The target is a bacterial protein containing a TrmB transcription regulator N-terminal domain: MTNNCGLFQRKKPITTDYDRLPFEEKEILLYLLDNEKISRKEVLGLLGVKETKAKELFNSLIKKGLIERKGKGRSTYYVLKNGDSNE

The starting binder is a nanobody, numbered sequentially rather than by an antibody scheme: EVQLVESGGGLVQAGGSLRLSCAASGFTSYILFDTWYRQAPGKEREWVAAISDDGITRYADSVKGRFTISRDNSKNTVYLQMNSLKPEDTAVYYCNVWSLDSSGRNRQYWGQGTQVTVSS

A model of the two together, with the target as the first chain:
Amino acid sequence: MTNNCGLFQRKKPITTDYDRLPFEEKEILLYLLDNEKISRKEVLGLLGVKETKAKELFNSLIKKGLIERKGKGRSTYYVLKNGDSNE
Amino acid sequence: EVQLVESGGGLVQAGGSLRLSCAASGFTSYILFDTWYRQAPGKEREWVAAISDDGITRYADSVKGRFTISRDNSKNTVYLQMNSLKPEDTAVYYCNVWSLDSSGRNRQYWGQGTQVTVSS
């Protein structure tokens, strides 16, 4: 559906390679705004996706500098990553 | 250069209302979220509300039903309408913008903050 009410002019770069963040990635970030951390198991419950998809989502968010991985092995969890800032 | 300027803070009686503004300038990249955080004395900064590029809003449980985040793209300004204010809402409120640059990397920007004081 084309949504004229959804135009966010300042958020659309001119480049042809810009991408909107996929819904699943936005949901993970929205969860992390209200929670300190998220695990793969929690993403399965949050989004109803399988382990392979959860791994893909986390890898994508890490590549974009939006989250970082913490812990090791079964203790692995993810947190929001501070990006570069105007501070 | 990106700049965020908050305004609208002040002193208000419990039960009252305030509307905070965050005027943005200098953005040349994709904005993913406009958010508000707050920090009370002696506490860690906490998230309050967010509005996504698609207009999806989310709120911390402590403010649901009382606060409303909105955005006016023609003015590059984000608002936080705060109703039914309580003394525990007393804090410095910060505007925070998340963007993605042309390489798809996250950039975050913060304003200077505006003080909100709610007296009982």

The site is a largely helical surface where target Leu21, Leu29, Leu30, Leu33, Leu66 and Leu80 form a hydrophobic patch, bordered by charged residues such as Arg20, Lys26 and Glu27. All structures and binding outcomes here are computed, not measured.

## Trial 1: position 104

Changing CDR3 glycine 104 to serine alters a residue that only grazes target Lys64. The variant is predicted to engage the target about as tightly as the starting design, which remains the current lead. Serine makes the same marginal contact.

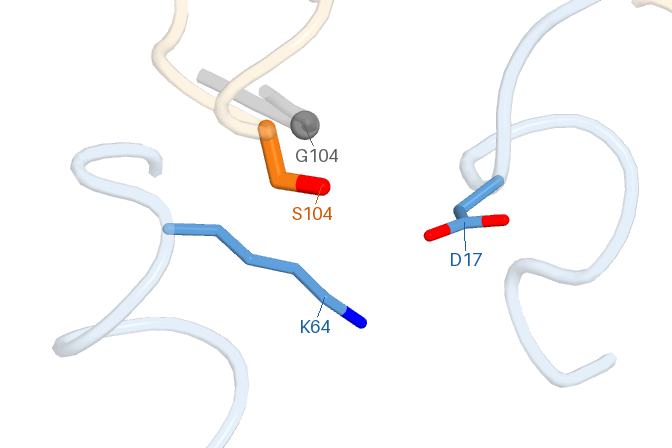
Glycine 104 to serine, with the old residue gray, the new one orange, and target Asp17 and Lys64 blue. In every panel, a dashed line is a polar contact in that particular model; the discussion ignores those that don't recur across predictions.

## Trial 2: position 52

Next is serine 52 to threonine, at a CDR2 position with no consistent target contact. The substitution seems to help predicted binding and is carried forward. Threonine rests against target Lys26 and Leu30, probably because its extra methyl group reaches their nonpolar carbons.

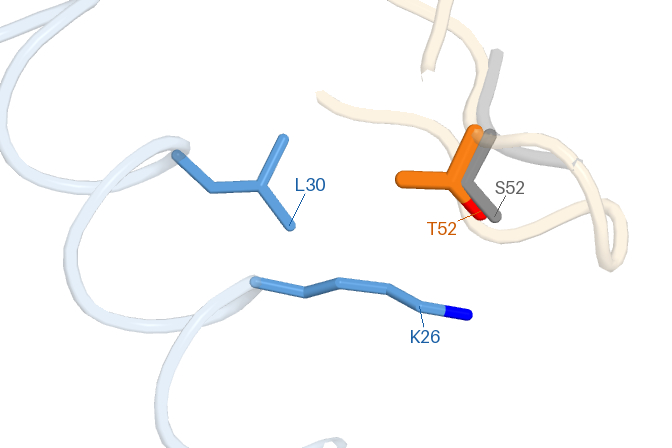
Serine 52 to threonine, with target Lys26 and Leu30.

## Trial 3: position 50

Alanine 50 to asparagine replaces a small CDR2 residue that brushes target Leu30 and Leu33. This is predicted to weaken binding greatly. The binder shifts, and its Trp47 loses target Leu33. A larger, polar amide probably fits poorly beside these leucines.

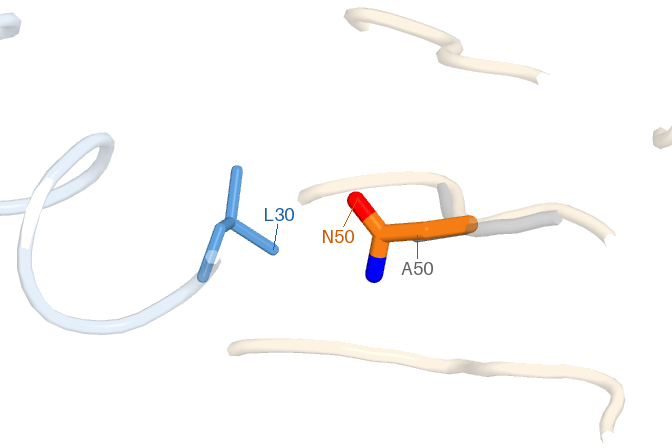
Alanine 50 to asparagine near target Leu30, with the old binder overlaid on the new pose.

## Trial 4: positions 28 and 98

This trial pairs threonine 28 to phenylalanine in CDR1 with tryptophan 98 to isoleucine in CDR3. The threonine touches target Ile14, and the tryptophan target Leu66 and Leu80. The variant is predicted to bind less tightly than the current lead. In a shifted pose, Phe28 meets target Lys11, while Ile98 has no lasting partner. Losing the broad indole is a plausible cause, though neither substitution is tested alone.

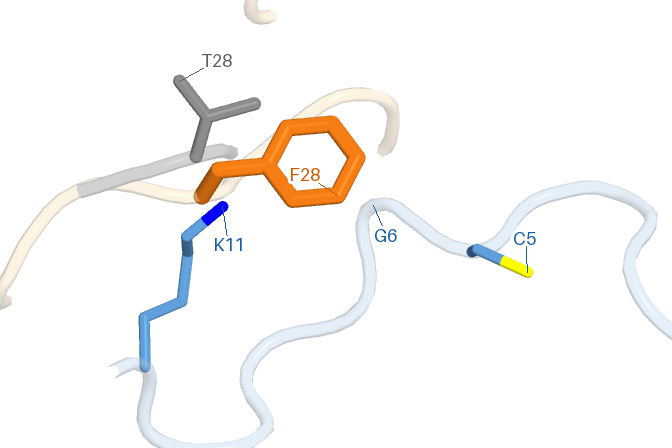
Threonine 28 to phenylalanine near target Cys5, Gly6 and Lys11, with the old binder overlaid on the new pose.

## Trial 5: position 102

Serine 102 to arginine changes a CDR3 residue with a backbone hydrogen bond to target Tyr18. In the model, this seems to do little. Arginine both hydrogen-bonds to that tyrosine and lies against it, but lost packing at binder Thr52 and Asn106 may offset the gain.

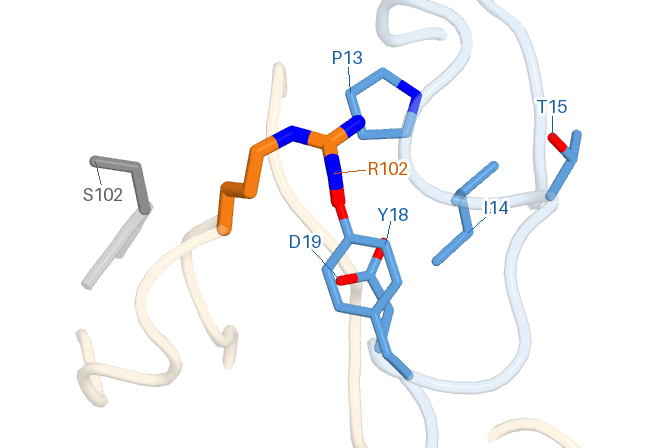
Serine 102 to arginine, with target residues including Tyr18 and Asp19.

## Trial 6: positions 52 and 106

Threonine 52 to phenylalanine comes with asparagine 106 to histidine in CDR3. The threonine contacts target Lys26 and Leu30, while the asparagine hydrogen-bonds to the target backbone at Lys64 and Gly65 and touches Leu66. The pair is predicted to weaken binding. The pose moves, Phe52 keeps only target Leu30, and His106 loses target Gly65. Either ring may be too bulky.

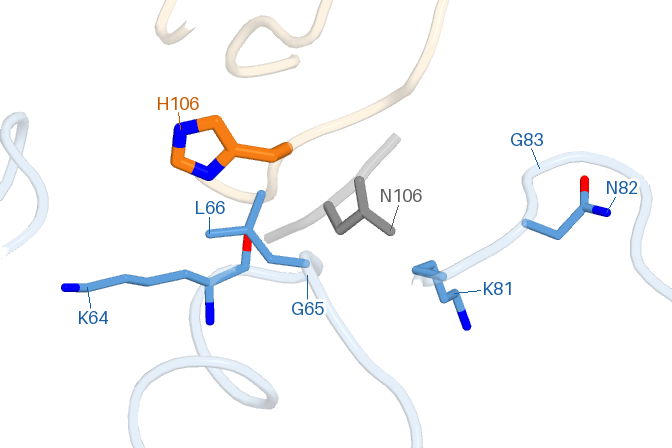
Asparagine 106 to histidine, with target residues including Lys64, Gly65 and Leu66.

## Trial 7: position 35

Threonine 35 to leucine alters a CDR1 residue lying against target Leu33. This binder is predicted to engage more tightly and becomes the current lead. Leucine keeps that contact, and binder Trp98 gains target Leu29. A fully nonpolar side chain likely suits the patch better than one bearing a hydroxyl.

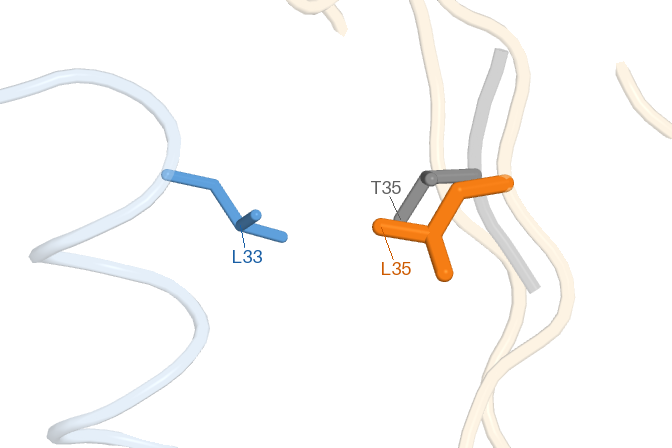
Threonine 35 to leucine, with target Leu33.

## Trial 8: positions 104 and 107

In CDR3, glycine 104 to aspartate accompanies arginine 107 to lysine. The glycine skims target Lys64, and the arginine target Asp84, Ser85 and Asn86. Together they seem to make little difference to predicted binding. Lys107 forms a salt bridge with target Asp84, but binder Trp98 loses target Leu66, perhaps cancelling the benefit.

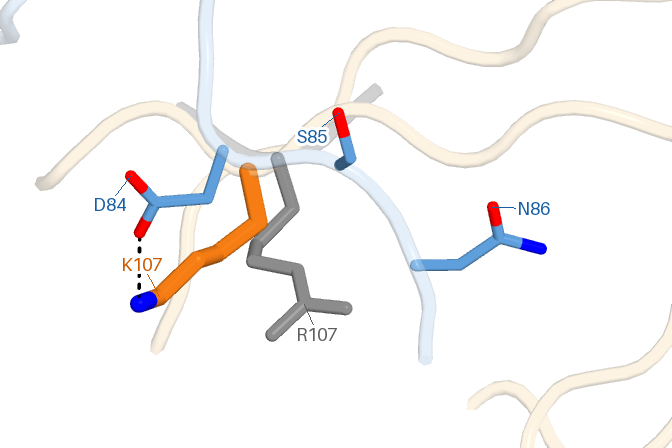
Arginine 107 to lysine, with target Asp84, Ser85 and Asn86.

## Trial 9: positions 28 and 34

In CDR1, threonine 28 to leucine joins aspartate 34 to glutamate. The threonine now grazes target Phe8, and the aspartate forms a salt bridge with target Arg10. The combination is predicted to weaken binding. Glu34 keeps the bridge and Leu28 makes little contact. Binder Arg71 ends up near target Arg10, so charge repulsion may contribute.

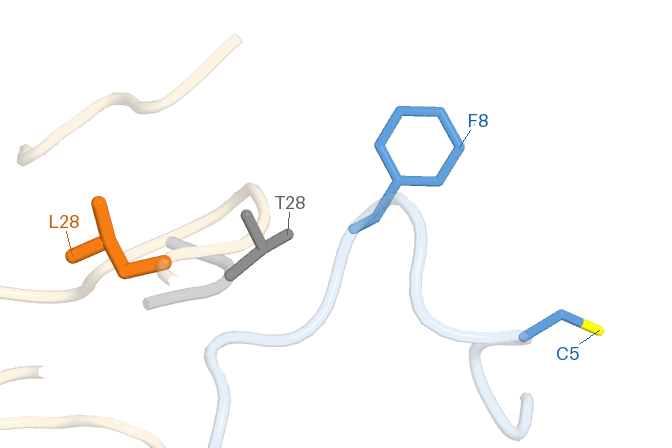
Threonine 28 to leucine, with target Cys5 and Phe8.

## Trial 10: position 104

Glycine 104 to aspartate now appears alone, at the residue that skims target Lys64. The variant is predicted to bind about as tightly as the current lead and is not kept. The pose shifts, and target Arg20 gains a salt bridge with binder Asp104 and a hydrogen bond with the backbone of binder Asp101. The cost of stripping water from these charges may offset their attraction.

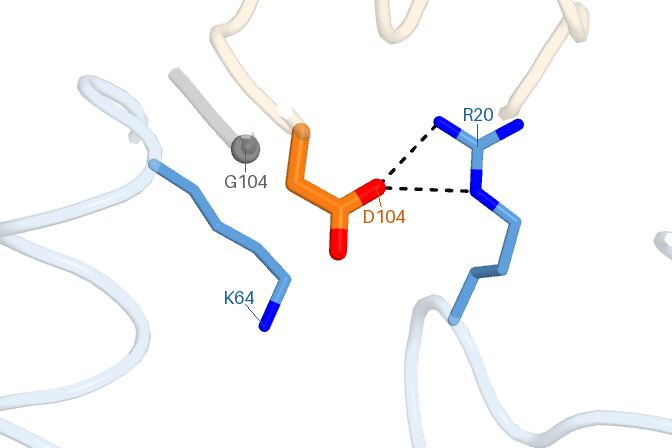
Glycine 104 to aspartate, with target Arg20 and Lys64.

## Trial 11: position 33

Phenylalanine 33 to isoleucine replaces a CDR1 ring seated against target Lys26, Leu29 and Leu30. The change seems to hurt modelled binding. Isoleucine holds none of those contacts, probably because it lacks the ring's reach and flat surface.

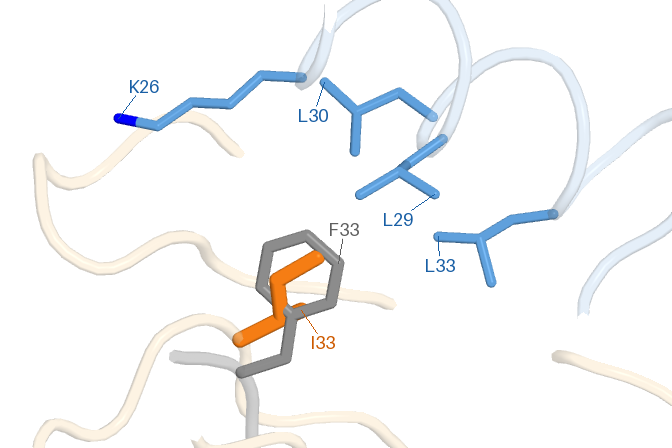
Phenylalanine 33 to isoleucine, with target Lys26, Leu29, Leu30 and Leu33.

## Trial 12: position 29

Serine 29 to asparagine affects a CDR1 residue with no regular target partner. Binding is predicted to stay about the same. Although the pose moves, asparagine finds no partner either, suggesting that this position contributes little.

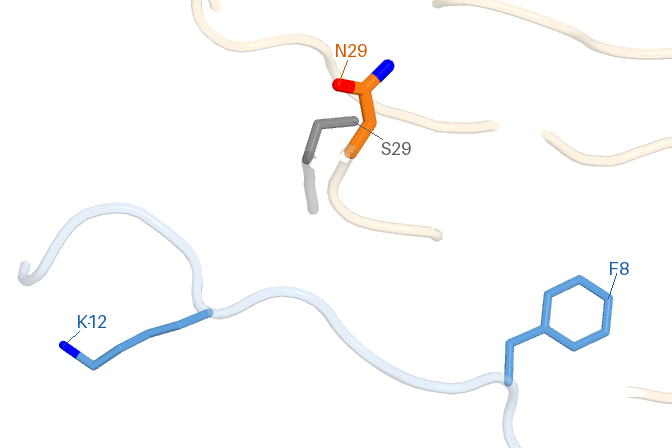
Serine 29 to asparagine, with target Phe8 and Lys12.

## Trial 13: position 100

Leucine 100 to isoleucine reshapes a CDR3 residue in light contact with target Tyr18, Leu21, Lys64 and Leu66. This binder is expected to engage less tightly than the current lead. Binder Trp98 loses target Leu29, and binder Arg105 loses its hydrogen bond to target Lys63. Branching nearer the backbone may disturb the loop's fit.

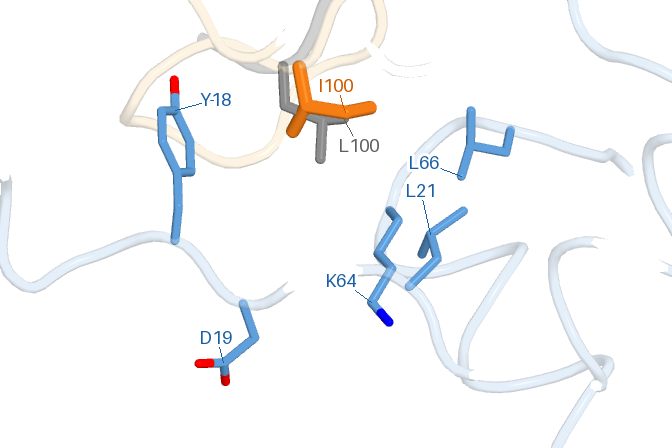
Leucine 100 to isoleucine, with target residues including Tyr18, Leu21 and Leu66.

## Trial 14: position 30

Tyrosine 30 to asparagine removes a CDR1 ring resting on target Asp19 and Arg20. The substitution seems to do little to predicted binding. Asparagine retains only the Asp19 contact, so the ring appears dispensable in this design.

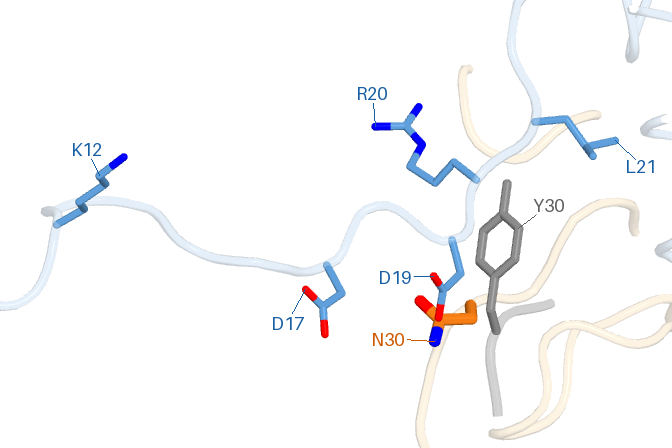
Tyrosine 30 to asparagine, with target residues including Asp19 and Arg20.

## Trial 15: position 106

Asparagine 106 to leucine changes a residue that pairs backbone to backbone with target Lys64 and touches target Leu66. It is predicted to weaken binding sharply. Leucine keeps the packing, but the hydrogen bond disappears and the pose shifts, costing binder Trp47 and Arg58 their leucine contacts. The asparagine side chain may help position the backbone against this target loop.

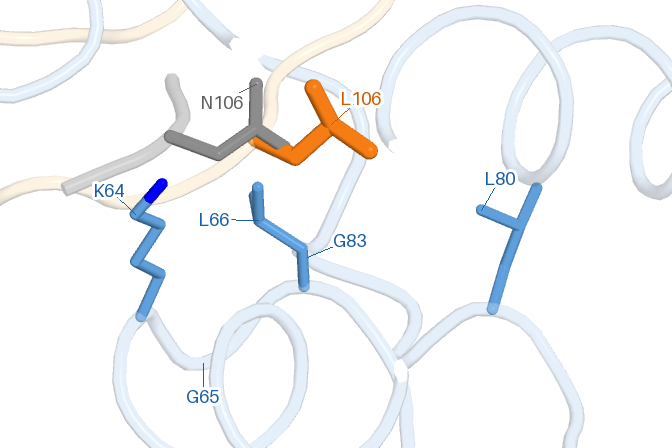
Asparagine 106 to leucine, with target residues including Lys64, Gly65 and Leu66.

## Trial 16: positions 52 and 100

Threonine 52 to valine is combined with leucine 100 to tryptophan. The threonine contacts target Leu30, and the leucine brushes target Tyr18, Leu21, Lys64 and Leu66. The variant is predicted to bind far less tightly than the current lead. Val52 meets target Lys26 and Leu30, and Trp100 target Tyr18 and Leu21. However, binder Trp98 and Arg105 lose the same contacts as in trial 13, hinting at a disturbed CDR3 without ruling out a cost from valine.

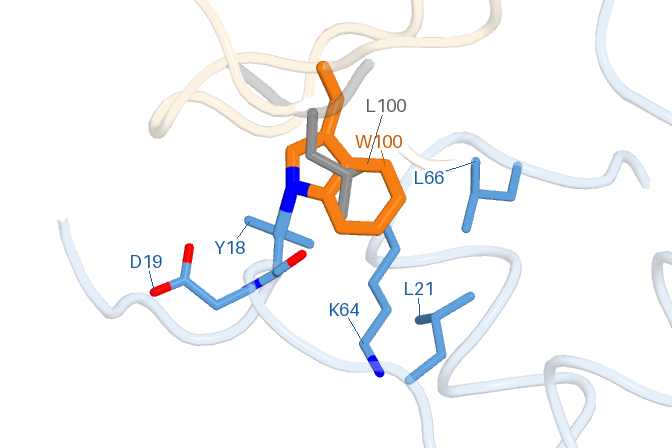
Leucine 100 to tryptophan, with target residues including Tyr18 and Leu21.

## Trial 17: position 105

Arginine 105 to asparagine shortens a CDR3 residue that hydrogen-bonds to the backbone of target Lys63 and sits near positively charged target Lys81. The change seems to hurt in the model. The bond is lost and the pose shifts, suggesting that arginine's reach outweighs any repulsion.

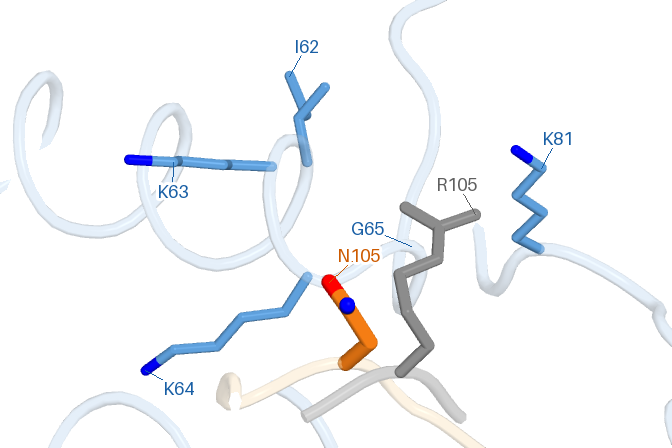
Arginine 105 to asparagine, with target residues including Lys63, Lys64 and Lys81.

## Trial 18: positions 32 and 104

Leucine 32 to alanine in CDR1 comes with glycine 104 to aspartate. The leucine contacts target Leu21, Lys26 and Leu66, while the glycine grazes target Lys64. The pair is predicted to strengthen binding and is kept. Ala32 only brushes target Leu21, but binder Tyr30 and Phe33 now settle against that residue, and Asp104 forms a salt bridge with target Arg20. Since aspartate alone changes little, alanine probably matters, by itself or in combination, perhaps by making room for its neighbours.

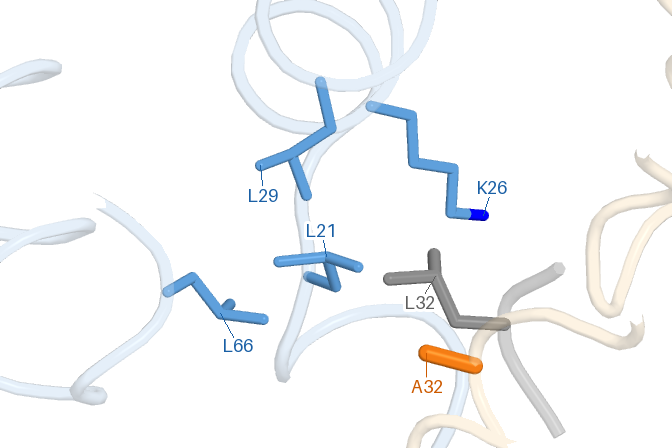
Leucine 32 to alanine, with target Leu21, Lys26, Leu29 and Leu66.

## What the predictions favor

The best design carries Ala32, Leu35, Thr52 and Asp104, and is predicted to bind far better than the start: EVQLVESGGGLVQAGGSLRLSCAASGFTSYIAFDLWYRQAPGKEREWVAAITDDGITRYADSVKGRFTISRDNSKNTVYLQMNSLKPEDTAVYYCNVWSLDSSDRNRQYWGQGTQVTVSS

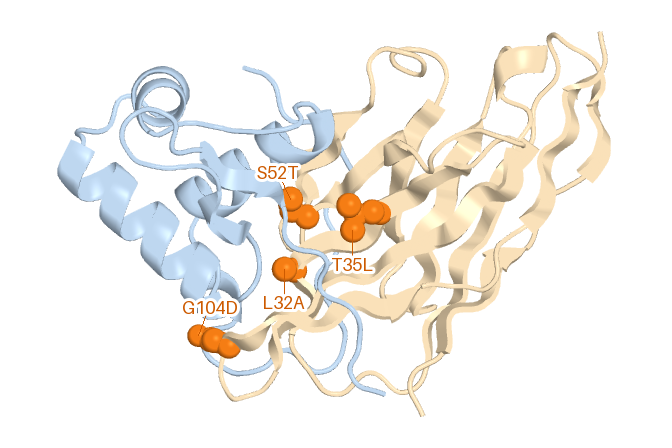
The final complex, with the target pale blue, the binder pale orange and the substituted side chains as orange spheres.

The predictions favor a nonpolar binder surface over the target's leucines: aromatic rings at Phe33, Trp47 and probably Trp98, supported by Leu35 and a compact Thr52. Extra bulk is not always useful, since alanine is preferred to asparagine at position 50 and, alongside Asp104, to leucine at position 32.

Around that core, the best model pairs opposite charges. Binder Asp53 and Asp54 meet target Lys26, binder Arg58 meets target Glu27, and binder Asp34 and Asp104 meet target Arg10 and Arg20, respectively. An added salt bridge does not by itself ensure a predicted gain.

In CDR3, the predictions favor leucine at position 100, a long hydrogen-bond donor at Arg105, and Asn106 paired with the target backbone. They argue against reshaping these three residues, removing the core rings, or placing a larger polar group at position 50.